The target is a DUF192 domain-containing protein from an Anaerolineaceae bacterium.

Target sequence: MKTIQLRKSSPPRTLLNLKVCDTFFNRFRGLMLTKELAPDGGIMLVGDAESKVNASIHTMFMRYDITVLWLDKDRVLVDKVLAKKWKLYYAPQAPAQYILEMHPDRFDDFAIGDKFEIL

Starting minibinder: QLLLLALLLAAFTNEEDREMFLEFLRELVEMLEEKIREFEEEDDEDDEDDDDDGDDEEVRMDNLVMLKFMKKLLRILRHMMEELKKEMRLQ

The two are predicted to dock like this:
Amino acid sequence: MKTIQLRKSSPPRTLLNLKVCDTFFNRFRGLMLTKELAPDGGIMLVGDAESKVNASIHTMFMRYDITVLWLDKDRVLVDKVLAKKWKLYYAPQAPAQYILEMHPDRFDDFAIGDKFEIL
Amino acid sequence: QLLLLALLLAAFTNEEDREMFLEFLRELVEMLEEKIREFEEEDDEDDEDDDDDGDDEEVRMDNLVMLKFMKKLLRILRHMMEELKKEMRLQ
């Protein structure tokens, strides 16, 4: 599984170290059963195109709550949620192509409209 | 019967991947069993409520739906494990 660095373009320029879920199994598993996350760690799922439905997630089998960020095709934050564990469905309010899942403490670090860059 | 099971089995092409997936399913089953027990124990301990019917009824219905879903999922996961074990013996 490939790890990438993603950075918020505006100050404070928060840096994330995310594992890219690029296989069917890794996309299905996500963070299920994972015992802990590093403060700057998490995963990224990349869709083929912007979508609300294909960007929807669940938190079944999670050990903790997670921060979810939805980015459009230009990697601009269009929605976020502090997702509770053991829920069937969360969907973005706008079409998204990138789904970032990370430590729950990161939720307040980002605002709608923030742009991200891959390093 | 289950298209998801067929797709998952097709995605794993060697015995090591099938063993990894079987262990993953076992962990899911164990966690699901524990979660179901938590839901059932909460019902036994938290039935003292006599002041607000509307909010409590909605929460109770959500819990009942989730509990039924989790029990159905448990049956599906156990079935997937048995089919995978069967395939591994034939390979």

Every structure and outcome described here was computed, and none was measured.

The first variant combined L9R, A11N, M31S and K35R, and it ranked better than the starting design. On the binder's second helix, M31 had rested against the target's L33, F61, R63 and W86, whereas the smaller serine only grazed L33, F61 and W86. R35 took over the lysine's contact with target W86, N11 brushed target F24, and position 9 stayed clear of the interface. Binder L8 picked up target F28, while binder F21 and E27 lost their contacts. No single edit could take the credit, and all four went forward in the current lead.

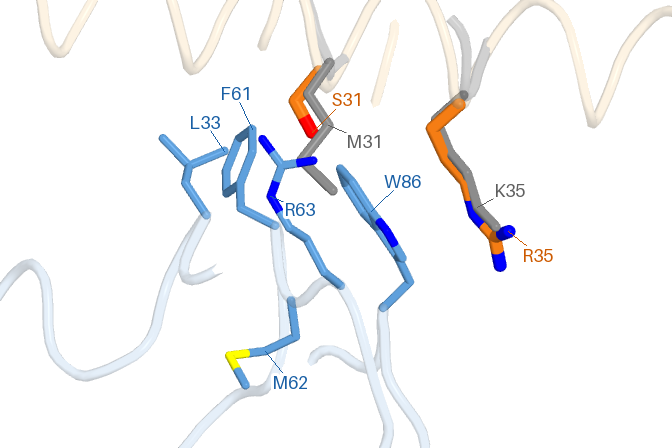
M31S and K35R beside target L33, F61, R63 and W86, with old side chains in gray, new ones in orange and target residues in blue. These views use one predicted model apiece and draw its polar contacts as dashes; some don't hold up in repeat predictions, and the text doesn't count them.

With L28W alone, the design ranked far worse. Binder L28, on the second helix, had sat against the target's L33 and F61, and with tryptophan there, no reliable binding pose emerged. The large, rigid indole probably could not fit where the leucine had.

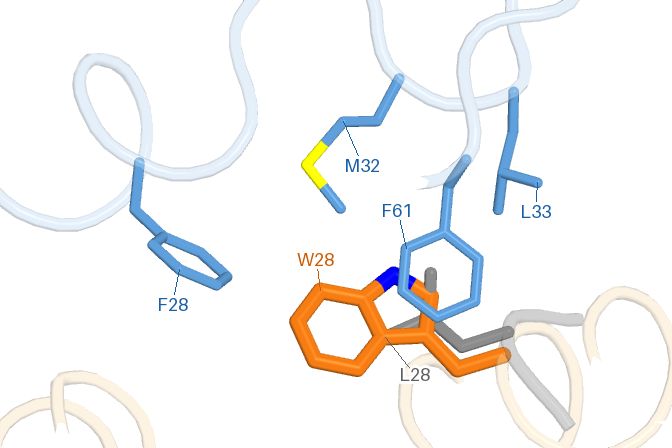
L28W with target F28, M32, L33 and F61.

Next came L7N, F12V, M66F and M70A, and the modelled interface deteriorated. N7 still met target F24, and on the third helix F66 traded the methionine's contact with target L88 for M60 and W86. However, V12 no longer reached target F25, and A70 let go of target W86. Shrinking those two hydrophobic side chains may have been the cost, though this variant could not separate the edits.

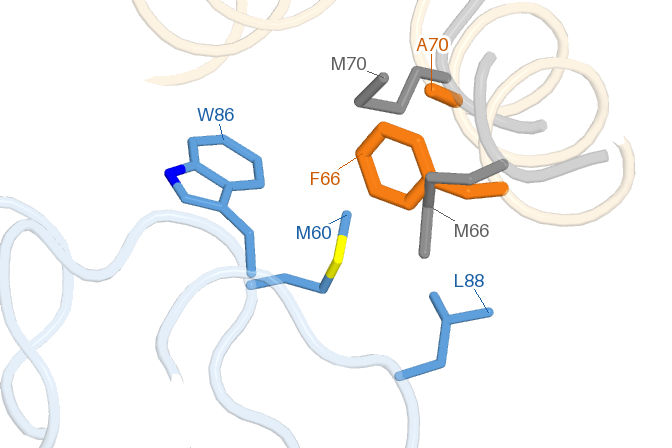
M66F and M70A near target M60, W86 and L88.

L73E, on the binder's third helix, ranked lower than the current lead. The leucine had leaned on target F61, and the glutamate made no lasting contact. A carboxylate prefers water to an aromatic ring, which likely explains the loss.

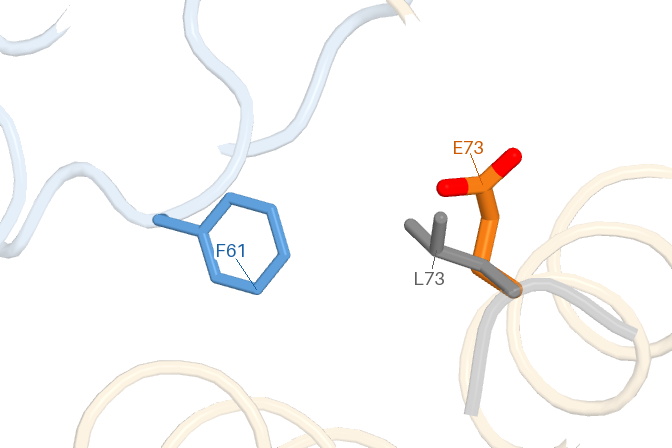
L73E next to target F61.

A variant carrying L7N, L32A, R37E and L90N also ranked worse. Binder L32 had packed against target W86, but alanine only skimmed W86 and F61. N7 kept its contact with target F24, and positions 37 and 90 were away from the target before and after. The thinner packing at position 32 was a plausible cause, although it was not tested alone.

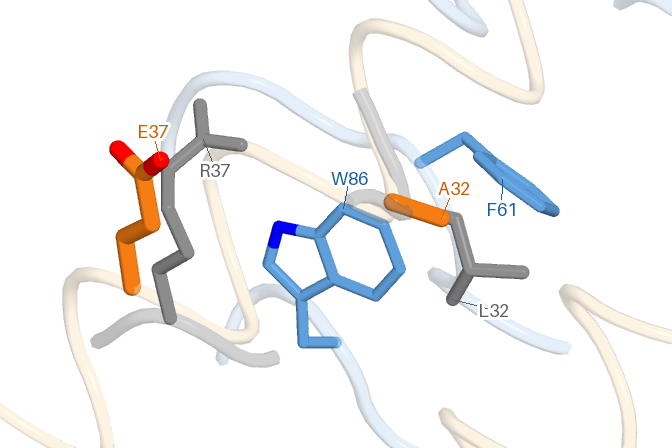
L32A and R37E, with target F61 and W86.

When F12V was tried by itself, the modelled interface deteriorated. From a binder loop, F12 had reached the target's F25, and the short, branched valine did not. This suggested that the loop needed a longer hydrophobic side chain, and that F12V had contributed to the earlier setback that included it.

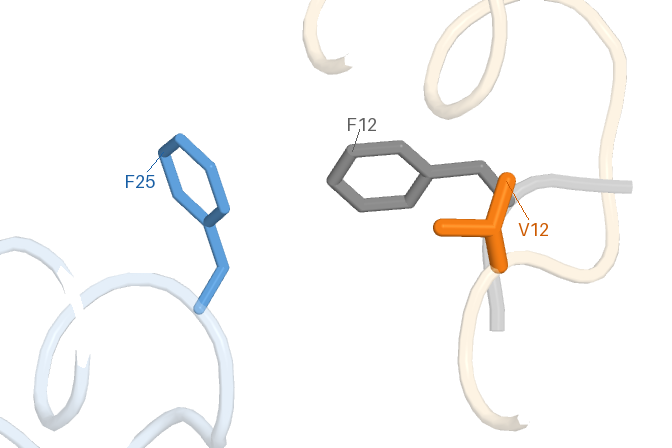
F12V near target F25.

Together, L4I, L7I, F24V and S31M ranked far lower. No trustworthy pose remained, so only the old contacts offered clues. On the first helix, L4 had touched target F28 and L7 target F24, while the binder's own F24, on the second helix, had spanned target F25, F28, R29 and L33. Valine could hardly cover that surface, making it a likelier culprit than M31, which the starting design had accommodated.

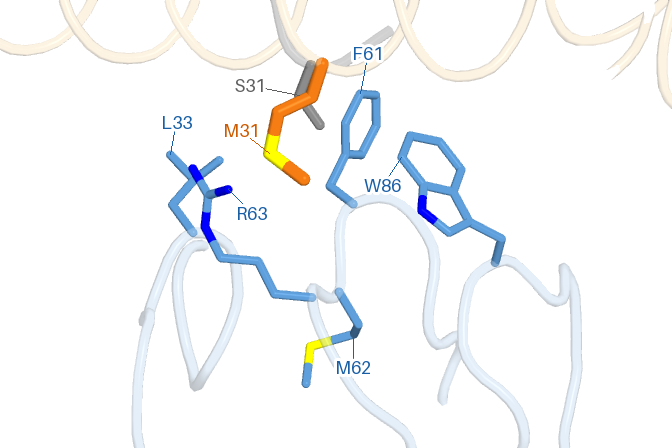
S31M among target L33, F61, M62, R63 and W86.

The combination of L4F, L7F, L32T and R35Q ranked far worse, and the model could not place the binder with confidence. The leucines at 4 and 7 had met the target's F28 and F24, and both L32 and R35 had lain against target W86. Bulkier rings at one end or shorter, polar side chains at the other could each have spoiled the fit.

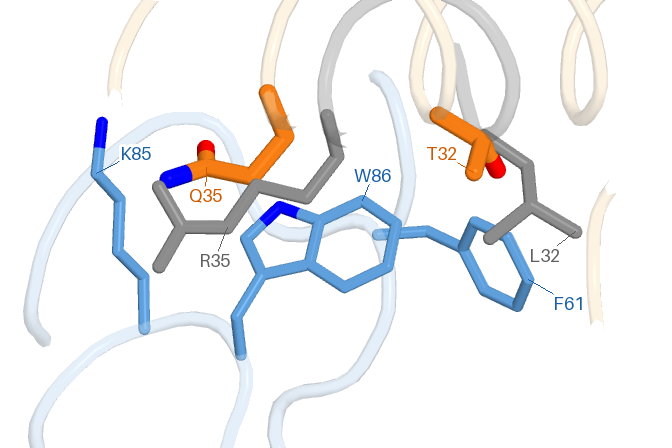
L32T and R35Q beside target F61, K85 and W86.

With L4Q, L8F, R35F and M66L, the modelled interface deteriorated sharply. Binder L8 had nestled among target F24, F25 and F28, with L4 also on F28, while R35 had met target W86 and M66 target L88. Every edit thus altered a contact, and without a dependable pose the damage could not be traced to one.

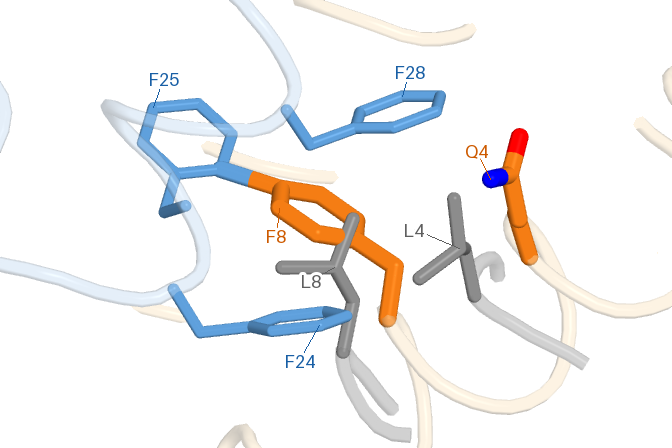
L8F and L4Q with target F24, F25 and F28.

The single edit F21M ranked higher. In the current lead, F21 on the second helix had made no stable contact, but methionine settled against the target's F25 and F28, perhaps because its flexible chain could bend between the rings. The pose also shifted. Binder L5 lost target F28 and L8 lost target F24 and F25, while the binder's N-terminus engaged: Q1 met target M32 and formed a backbone hydrogen bond to E101, and L2 lay against target R27. This variant became the current lead.

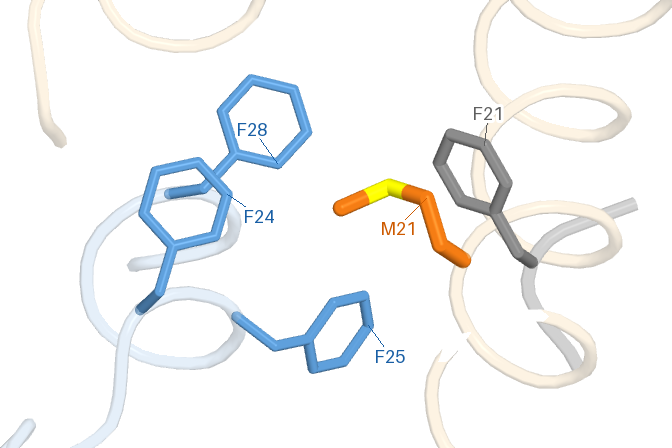
F21M beside target F24, F25 and F28.

Trimming the N-terminal loop with L3A gave a design that ranked worse. L3 had only brushed the target's S56, H58 and Y89, and alanine touched nothing consistently. The pose moved again, with Q1 and L2 losing the contacts just described and binder L8, N11 and F12 meeting target F24 or F25. The leucine's own light contacts did little to explain so broad a change.

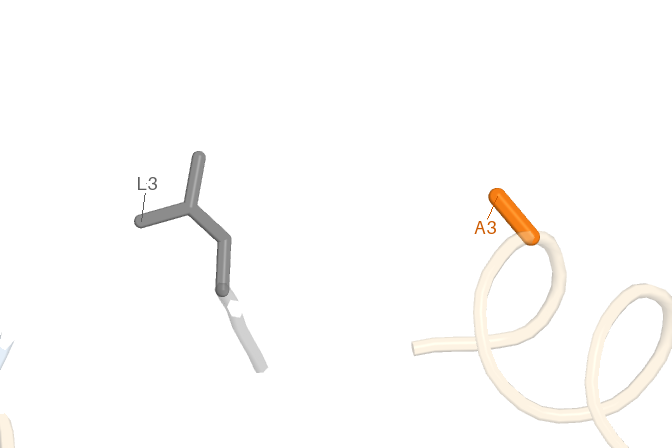
L3A, with the previous binder overlaid on the variant's pose and no target residue close enough to draw.

Q1E, L3Y, L4Y and L73R together ranked far lower. None of the new side chains held on to the target. Gone were Q1's contacts with target M32, H58 and E101, L4's with H58, and L73's with F61, and in the shifted pose L2 also left target R27 and H58. Glutamate at position 1 may have been repelled by target E101, while arginine at 73 echoed the earlier glutamate there: neither charged residue kept the contact with F61.

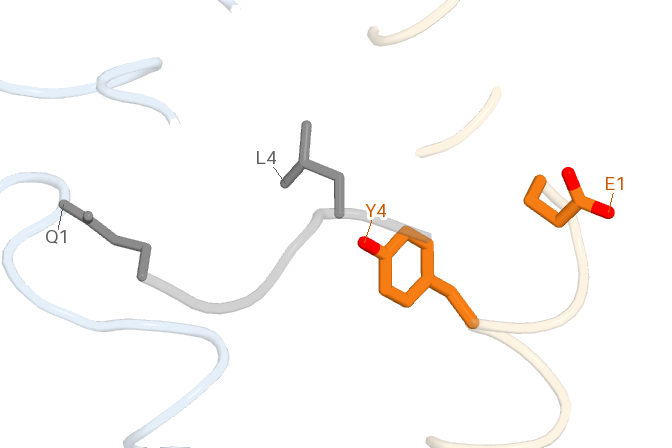
Q1E and L4Y, with the previous binder overlaid on the variant's pose and no target residue near enough to show.

With D43I, M66F, F69I and R78K, the modelled interface improved. On the third helix, F66 retained the methionine's contacts with target M60 and L88, and I69 kept L88 but gave up M60. Positions 43 and 78 stayed off the target, and binder L4 lost target H58. These contacts did not explain the gain, and M66F had already appeared in a lower-ranked variant, so it could not simply be credited. All four edits joined the current lead.

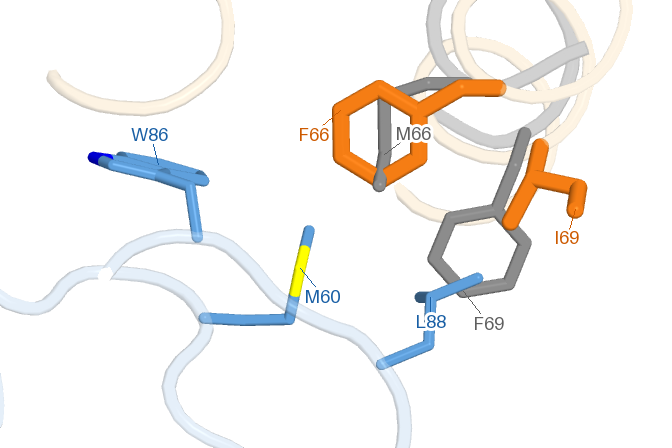
M66F and F69I near target M60, W86 and L88.

A variant with Q1S, A6M, F24Y and R35W ranked far worse and yielded no credible pose. Q1 had contacted target G30, M32, H58 and E101, A6 had grazed target F24, and R35 had rested on target W86. Binder F24 had been surrounded by target F25, F28, R29, M32 and L33, a largely nonpolar site where a tyrosine hydroxyl might be unwelcome, though the other edits could also have been responsible.

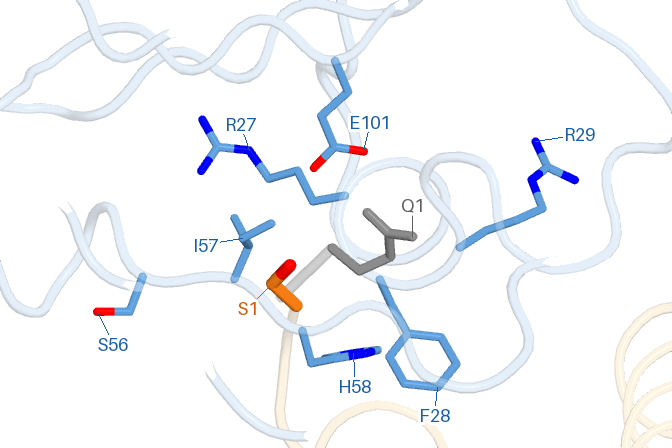
Q1S with target R27, F28, H58 and E101 among its neighbors.

On its own, F24W made the modelled interface deteriorate markedly. The tryptophan still touched target F25, F28, R29 and M32 but lost L33, and binder M21 and L28 both came away from target F28. The larger ring apparently disturbed its neighbors' packing, so a similar set of contacts did not amount to a similar fit.

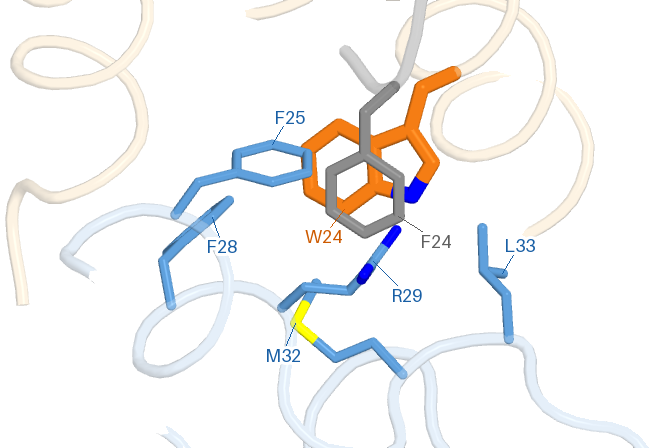
F24W among target F25, F28, R29, M32 and L33.

Q1R, L3G, F12L and S31A ranked about level with the current lead, which stayed in place. R1 and G3 lost hold of the target, L12 only skimmed target F24, and A31 touched the target as lightly as serine had. Binder L8 and N11 gained target F24, while L7 lost target F28 and A10 lost target F24. The gains may have offset the losses, and Q1's contacts were evidently not indispensable.

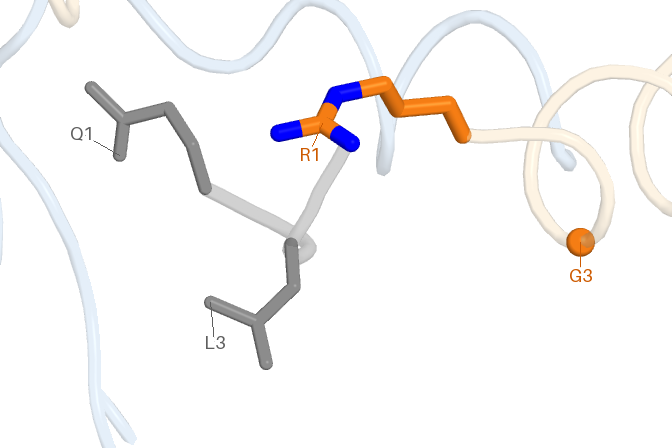
Q1R and L3G, with the previous binder overlaid on the variant's pose and no target residue within drawing range.

L32Y ranked far lower, leaving no convincing pose. Binder L32 had fitted against the target's F61 and W86, and tyrosine was probably too bulky for that space. Together with the earlier variants carrying alanine and threonine, this pointed to a site that suited leucine's size and shape.

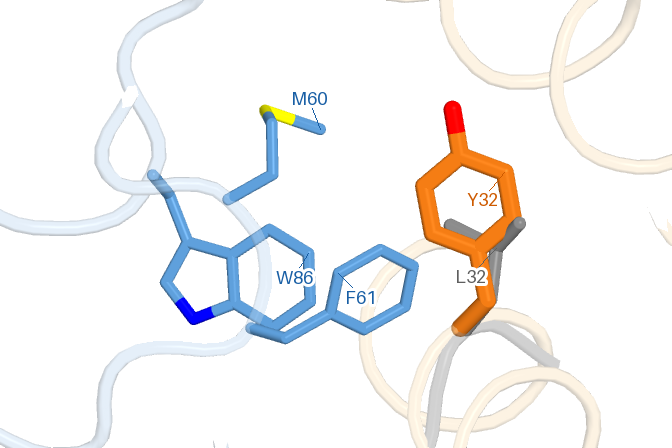
L32Y beside target M60, F61 and W86.

The set of L2F, A6F, L32I and R35Y ranked far worse, again without a reliable pose. L2 had rested on target R27 and made backbone hydrogen bonds to R27 and H58, A6 had brushed target F24, and L32 and R35 had shared target W86. The added aromatic bulk or isoleucine's different branching might have caused clashes, but the edits could not be told apart.

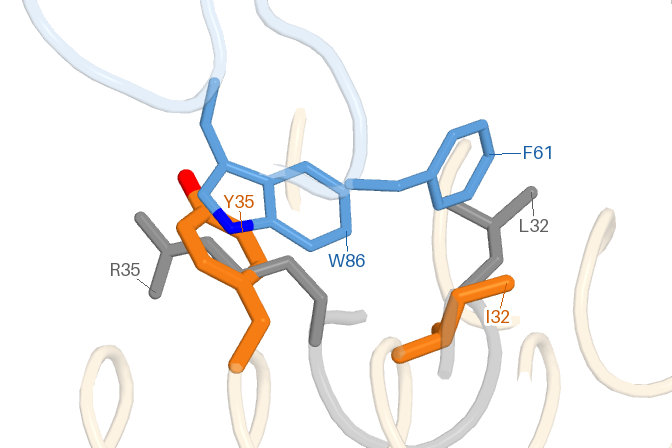
L32I and R35Y near target F61 and W86.

The best design overall carried L9R, A11N, F21M, M31S, K35R, D43I, M66F, F69I and R78K. It ranked far better than the start, and its interface was predicted with confidence.

Final sequence: QLLLLALLRANFTNEEDREMMLEFLRELVESLEERIREFEEEIDEDDEDDDDDGDDEEVRMDNLVFLKIMKKLLRILKHMMEELKKEMRLQ

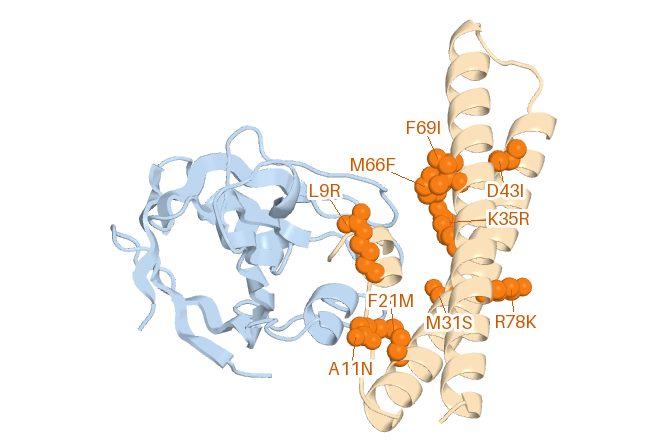
The whole final complex, with the target in pale blue, the binder in pale orange and side chains that differ from the start as orange spheres.

For this target, the predictions favor closely fitted hydrophobic side chains over sheer bulk. The binder's second helix carries the core: flexible M21 against target F25 and F28, F24 across target F25, F28, R29, M32 and L33, L28 against target F28, M32, L33 and F61, and L32 against target F61 and W86. Larger aromatics at binder positions 24, 28 and 32 are the clearest thing to avoid, since each ranked far worse as a single edit.

Around that core, the models favor leucine over a charged residue at binder position 73, facing target F61, and phenylalanine over valine at position 12, near the target's F24 and F25. Binder L4 and L7 cover target F28, and F66 and I69 supply nonpolar cover for target L88. A long, basic side chain at position 35 appears to suit target W86, although its replacements were only tested alongside other edits, and position 31 can stay small. The N-terminal hydrogen bonds to target R27, H58 and E101 belong to the best predicted pose, but the evidence for needing them is weaker than for the hydrophobic core.